Substitutions in a nanobody directed at a VbhA domain antitoxin

The surface this nanobody covers is mostly helical, with nonpolar side chains lying among charged ones and a few loop residues alongside. It belongs to an antitoxin VbhA domain-containing protein from Sphingomonadaceae. All structures and binding effects described here are computed, not measured, and may be mistaken.

Target sequence: MNANTPFPAPRPAISAAERARREKAVSFARGSVRYEGGILTDEIERINARFIAGELTTEEFVSAVGASDTARLG

Starting nanobody: QVQLQESGGGLVQAGGSLRLSCAASGSNLIFYRMGWYRQAPGKEREFVAGIFLTGGSLYADSVKGRFTISRDNAKNTVYLQMNSLKPEDTAVYYCAVNPEPLTEEEFRSARFAGYWGQGTQVTVSS

Residues are numbered sequentially along each chain, not by an antibody scheme. At the start, the nanobody's CDR1 loop meets target L40, CDR2 lies against F28, S32 and E36, and CDR3 spans R21, K24, A25, F28, F51, T58 and F61. Every substitution is in the nanobody, and each mutant is compared with the template, the best design up to that point.

1. I30N+S57T+L102P is predicted to boost binding. In CDR2, S57 had no lasting contact, whereas T57 forms hydrogen bonds with target E36, including one through the backbone. N30 in CDR1 now grazes target V62, S63 and G66, and P102 in CDR3 brushes A25 and F28 as leucine did. The nanobody also shifts, bringing its L53 against target G66 and loosening CDR3 from K24 and A25. The new hydrogen bonds plausibly help, though their share cannot be separated. This mutant becomes the template.

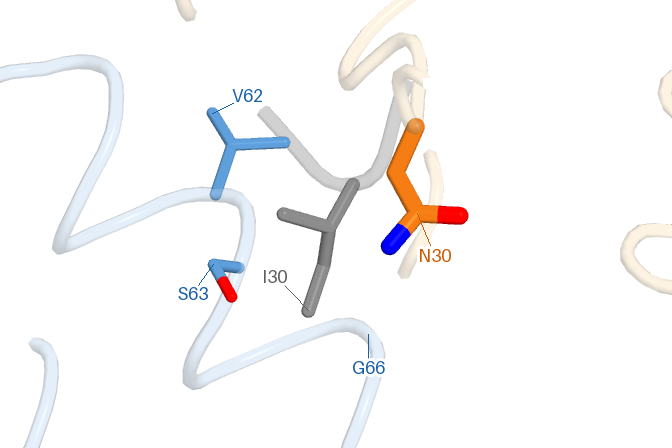
I30N near target V62, S63 and G66, with the old binder laid onto the new pose; old side chains are gray, new ones orange and target residues blue. Each close-up shows one of several predicted models, with close polar atoms joined by dashes; the text goes by what most predictions agree on, which may be fewer bonds.

2. P99R+E104D is predicted to destabilize the complex severely, leaving no reliable binding arrangement. In the template's CDR3, P99 skims target T58 and V62, and E104 rests against F28. Arginine adds bulk and charge, while aspartate shortens the reach toward the ring. Either could be responsible, and neither is kept.

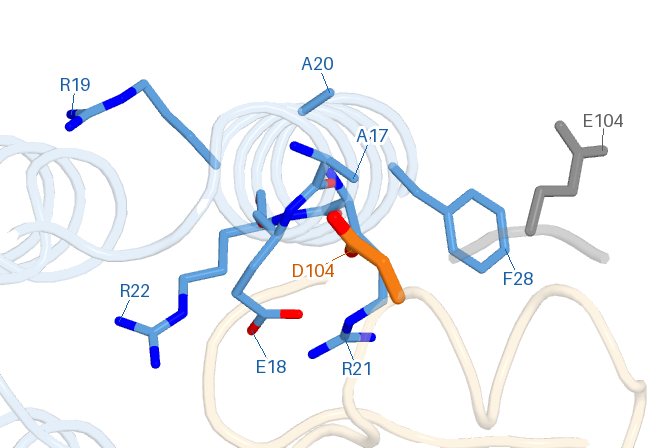
E104D, with the mutant laid onto the template's pose, shown with target residues including R21 and F28.

3. Y32P+E100V is computed to be unfavorable. Y32 in CDR1 lies against target A29, F61 and V62, but proline only grazes V62. In CDR3, valine preserves the contact of E100 with target T58 but cannot form its salt bridge to R21. These losses probably outweigh a regained contact between nanobody T103 and target K24. The template stands.

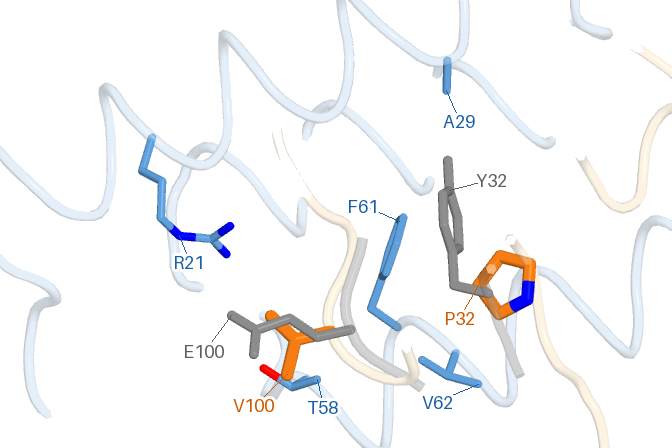
Y32P+E100V with target R21, A29, T58, F61 and V62.

4. Y32W+T54I is predicted to stabilize the complex. Tryptophan keeps the contacts with target A29 and F61 and trades V62 for V65. In CDR2, T54 met only target L40, whereas isoleucine fits against A29, V33, L40 and A71, a nonpolar cluster that should suit a hydrocarbon better than a hydroxyl group. Nanobody T103 also returns to target K24. Both substitutions are carried forward.

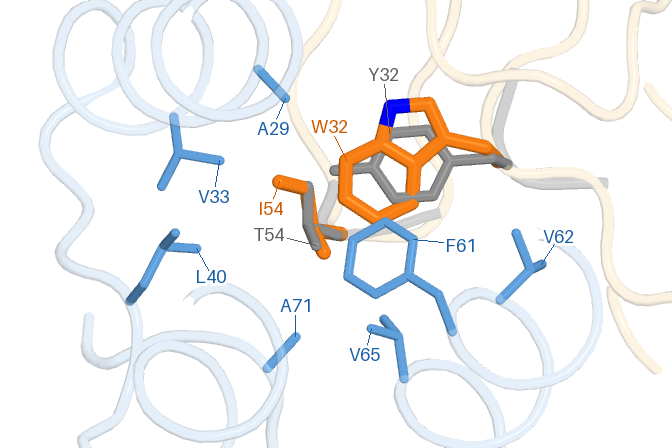
Y32W+T54I among target A29, V33, L40, F61, V65 and A71.

5. F31V+F52Y is predicted to diminish binding sharply. Position 31 in CDR1 just brushes target V62 with either side chain. In CDR2, F52 covers target F28, A29 and S32, but tyrosine retains only A29. Nearby, I54 leaves target A71 and T57 loses its backbone hydrogen bond to E36. The added hydroxyl may displace the loop, although F31V could also contribute. The mutant is discarded.

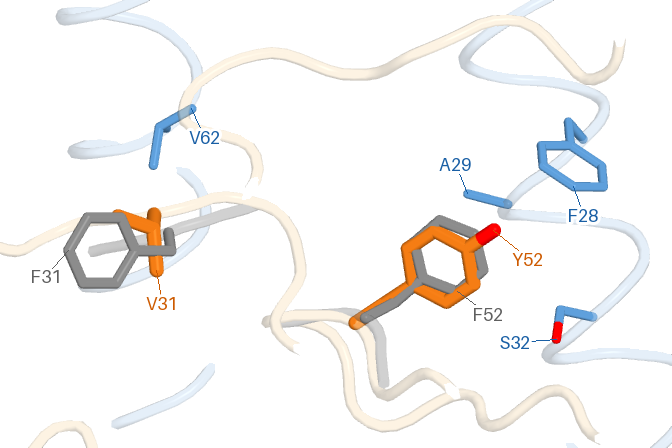
F31V+F52Y with target F28, A29, S32 and V62.

6. F107K is computed to be highly unfavorable, and the nanobody can no longer be placed with confidence. F107 in CDR3 lies against the ring of target F28. Lysine puts a charge in place of this nonpolar partner, which probably explains the damage. The template is unchanged.

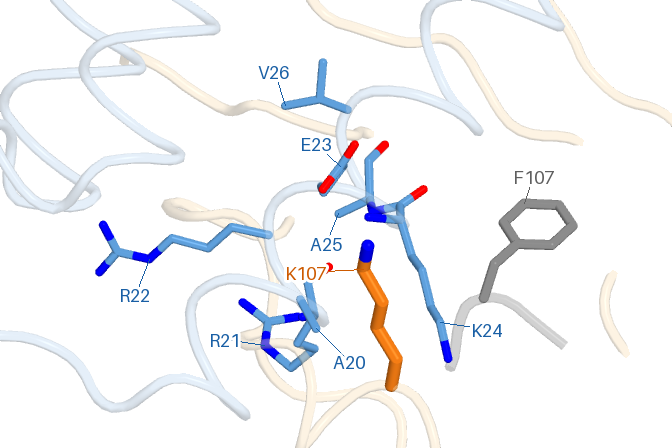
F107K, with the mutant laid onto the template's pose, beside the target helix from A20 to V26.

7. With L29S, the complex is predicted to be more stable. Neither side chain at this CDR1 position makes a persistent contact with the target, so the contacts do not explain the gain. S29 joins the template.

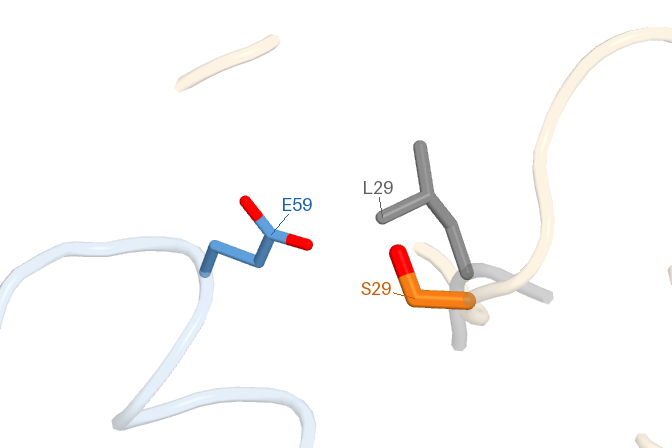
L29S shown with target E59.

8. F31I+L58V+R108L is predicted to diminish binding greatly. The substituted positions change little in their contacts: 31 still grazes target V62, 58 in CDR2 still meets F28, and 108 in CDR3 remains unengaged. Elsewhere, however, W32 loses target A29 and T103 loses A25, suggesting an indirect effect on the loops. None of the three is kept.

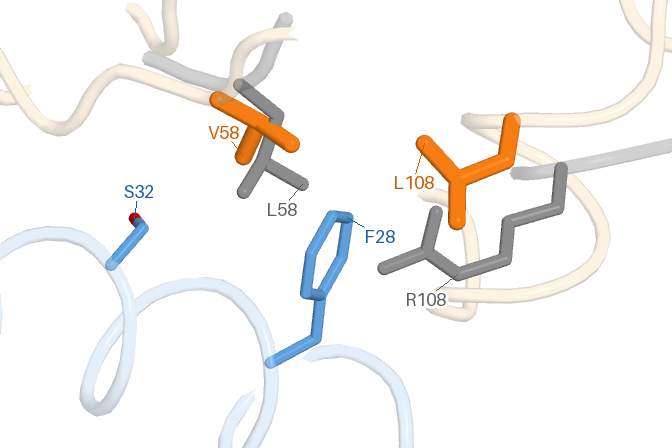
L58V+R108L shown with target F28 and S32.

9. E104I+F107I is computed to be very unfavorable, with no dependable model of the complex. Both original side chains lie against target F28. Isoleucine is nonpolar, so hydrophobicity alone seems insufficient here; its branching next to the backbone may fit poorly at one or both positions. The template remains.

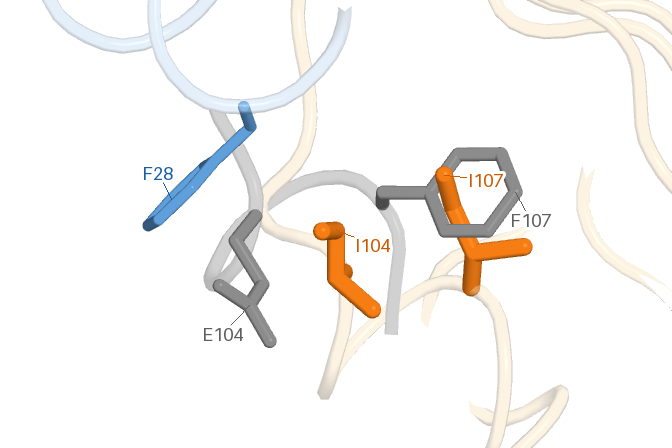
E104I+F107I beside target F28.

10. For L58V+F107L+R111G, the prediction is a greatly destabilized complex with no well-defined arrangement. The first two substitutions shrink side chains that touch target F28. R111 has no steady target contact, but glycine could make CDR3 more flexible. The effects cannot be separated, and the mutant is dropped.

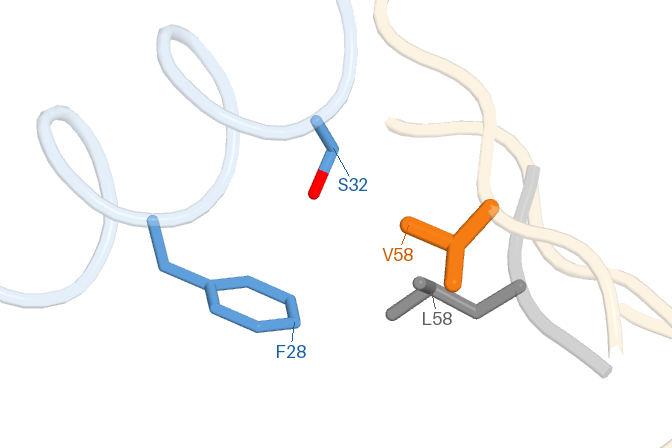
L58V near target F28 and S32.

11. T57F+F107R is predicted to diminish binding drastically, again leaving the nanobody's position uncertain. Phenylalanine lacks the hydroxyl that threonine offers target E36, and arginine, like lysine in mutant 6, places a charge where a ring met F28. Both are plausible liabilities, and neither is retained.

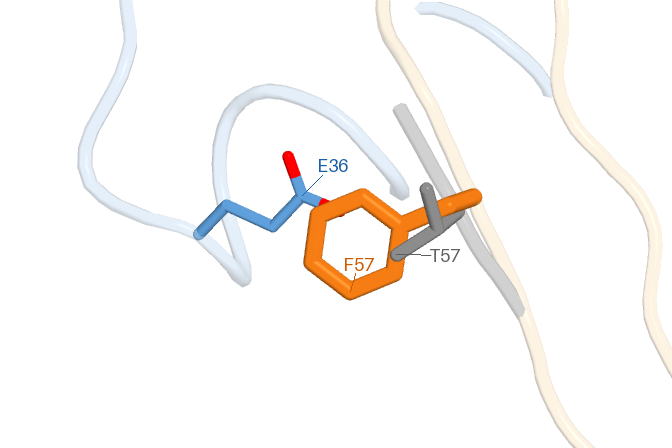
T57F, with the mutant laid onto the template's pose, near target E36.

12. L58V alone is computed to be about neutral. Valine reaches target F28 as leucine does, so it is unlikely to explain the losses in mutants 8 and 10 by itself. The template keeps L58.

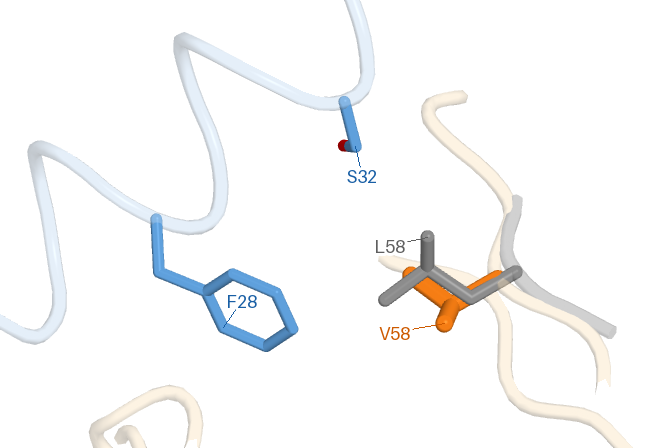
L58V shown with target F28 and S32.

13. T57S+F107L is predicted to destabilize the complex markedly. Serine preserves the hydrogen bonds to target E36, and leucine still meets F28, but other contacts rearrange. Nanobody W32, I54 and P101 lose target V65, V33 and F61, respectively, while N30 gains V62 and I54 gains V65. The smaller side chains may let the nanobody settle less snugly. The template is retained.

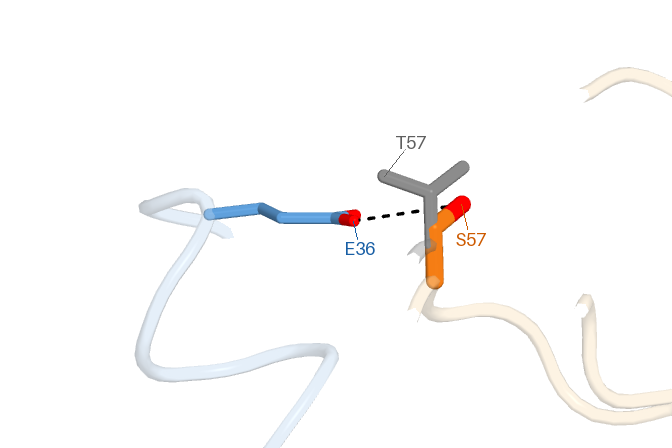
T57S beside target E36.

14. W32Y+P99L is predicted to boost binding. The restored tyrosine keeps target A29 and F61 and exchanges V65 for V62. P99 merely skimmed target T58, whereas leucine extends across T58, E59 and V62, and nearby P101 regains target A25. Covering more of this surface with a nonpolar side chain is a likely source of the gain. This mutant is the new template.

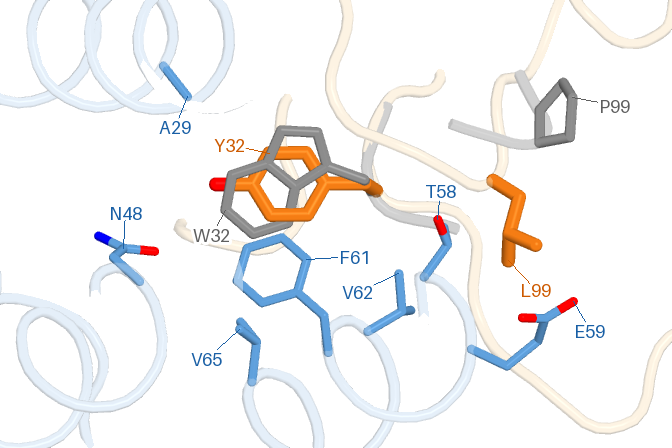
W32Y+P99L with target A29, T58, E59, F61, V62 and V65.

15. Y32W+F112Y leaves predicted binding essentially unchanged. Tryptophan again favors target V65 over V62, and position 112 in CDR3 makes no lasting contact either way. Nanobody E100 lies closer against target R21, while P101 loses A25. The two rings at position 32 appear roughly interchangeable, which points toward T54I and P99L in the earlier gains without proving it. The template stays.

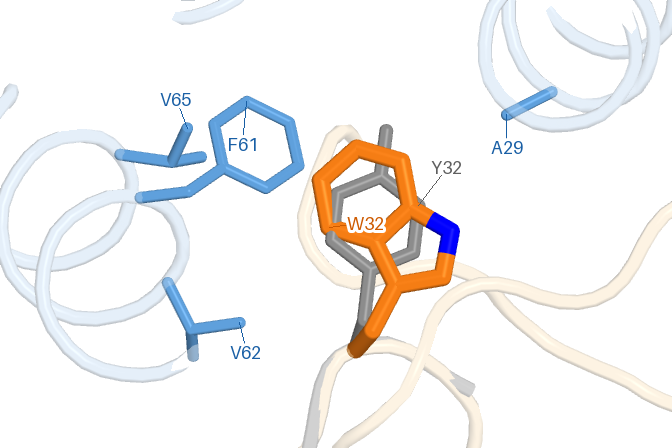
Y32W with target A29, F61, V62 and V65.

16. L58V+F107L is computed to be favorable. Both smaller side chains still touch target F28, and position 58 gives up a contact with S32, so the contacts offer no clear explanation. Mutant 10 carried the same pair, but it also had R111G and came from a template with W32 and P99. The value of L107 therefore seems to depend on its surroundings. Both substitutions are kept.

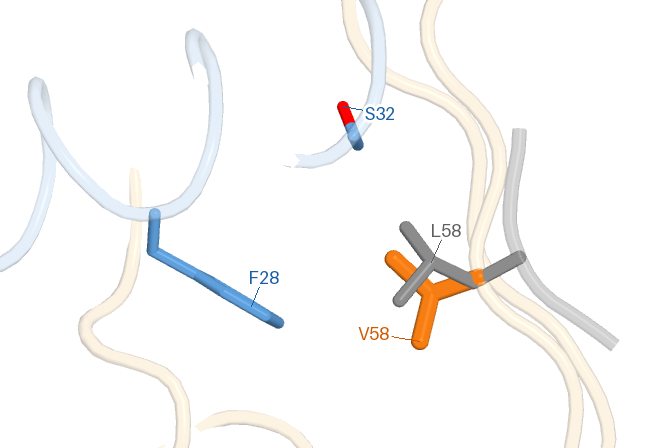
L58V beside target F28 and S32.

Mutant 16 is the best design overall. It has a confidently modelled interface and is predicted to bind far better than the start, from which it differs by L29S+I30N+T54I+S57T+L58V+P99L+L102P+F107L.

Final nanobody: QVQLQESGGGLVQAGGSLRLSCAASGSNSNFYRMGWYRQAPGKEREFVAGIFLIGGTVYADSVKGRFTISRDNAKNTVYLQMNSLKPEDTAVYYCAVNLEPPTEEELRSARFAGYWGQGTQVTVSS

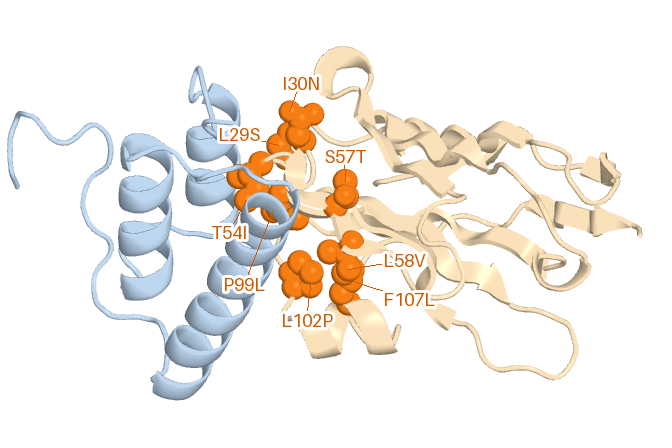
The final complex, with the target pale blue, the nanobody pale orange and side chains that differ from the start as orange spheres.

Against this target, the predictions favor a binder that surrounds F28, here with nanobody F52, V58, E104 and L107. Position 107 calls for phenylalanine or, in a suitable background, leucine. The neighboring nonpolar surface is best served by an aromatic ring at 32 against target A29 and F61, isoleucine at 54 against A29, V33, L40 and A71, and leucine at 99 against T58, E59 and V62. Nanobody P101 adds contacts with target A25, F51 and F61. On the polar side, the favored design has threonine at 57 hydrogen-bonded to target E36, and glutamates at 100 and 106 paired with R21, although E100 also lies near the like charge of target E18.

The clearest thing to avoid is a positive charge at nanobody position 107. Proline at 32, tyrosine at 52, valine at 100, and replacements of F31, T57, E104 or R111 also warrant caution, though each was unfavorable only in combination with other substitutions.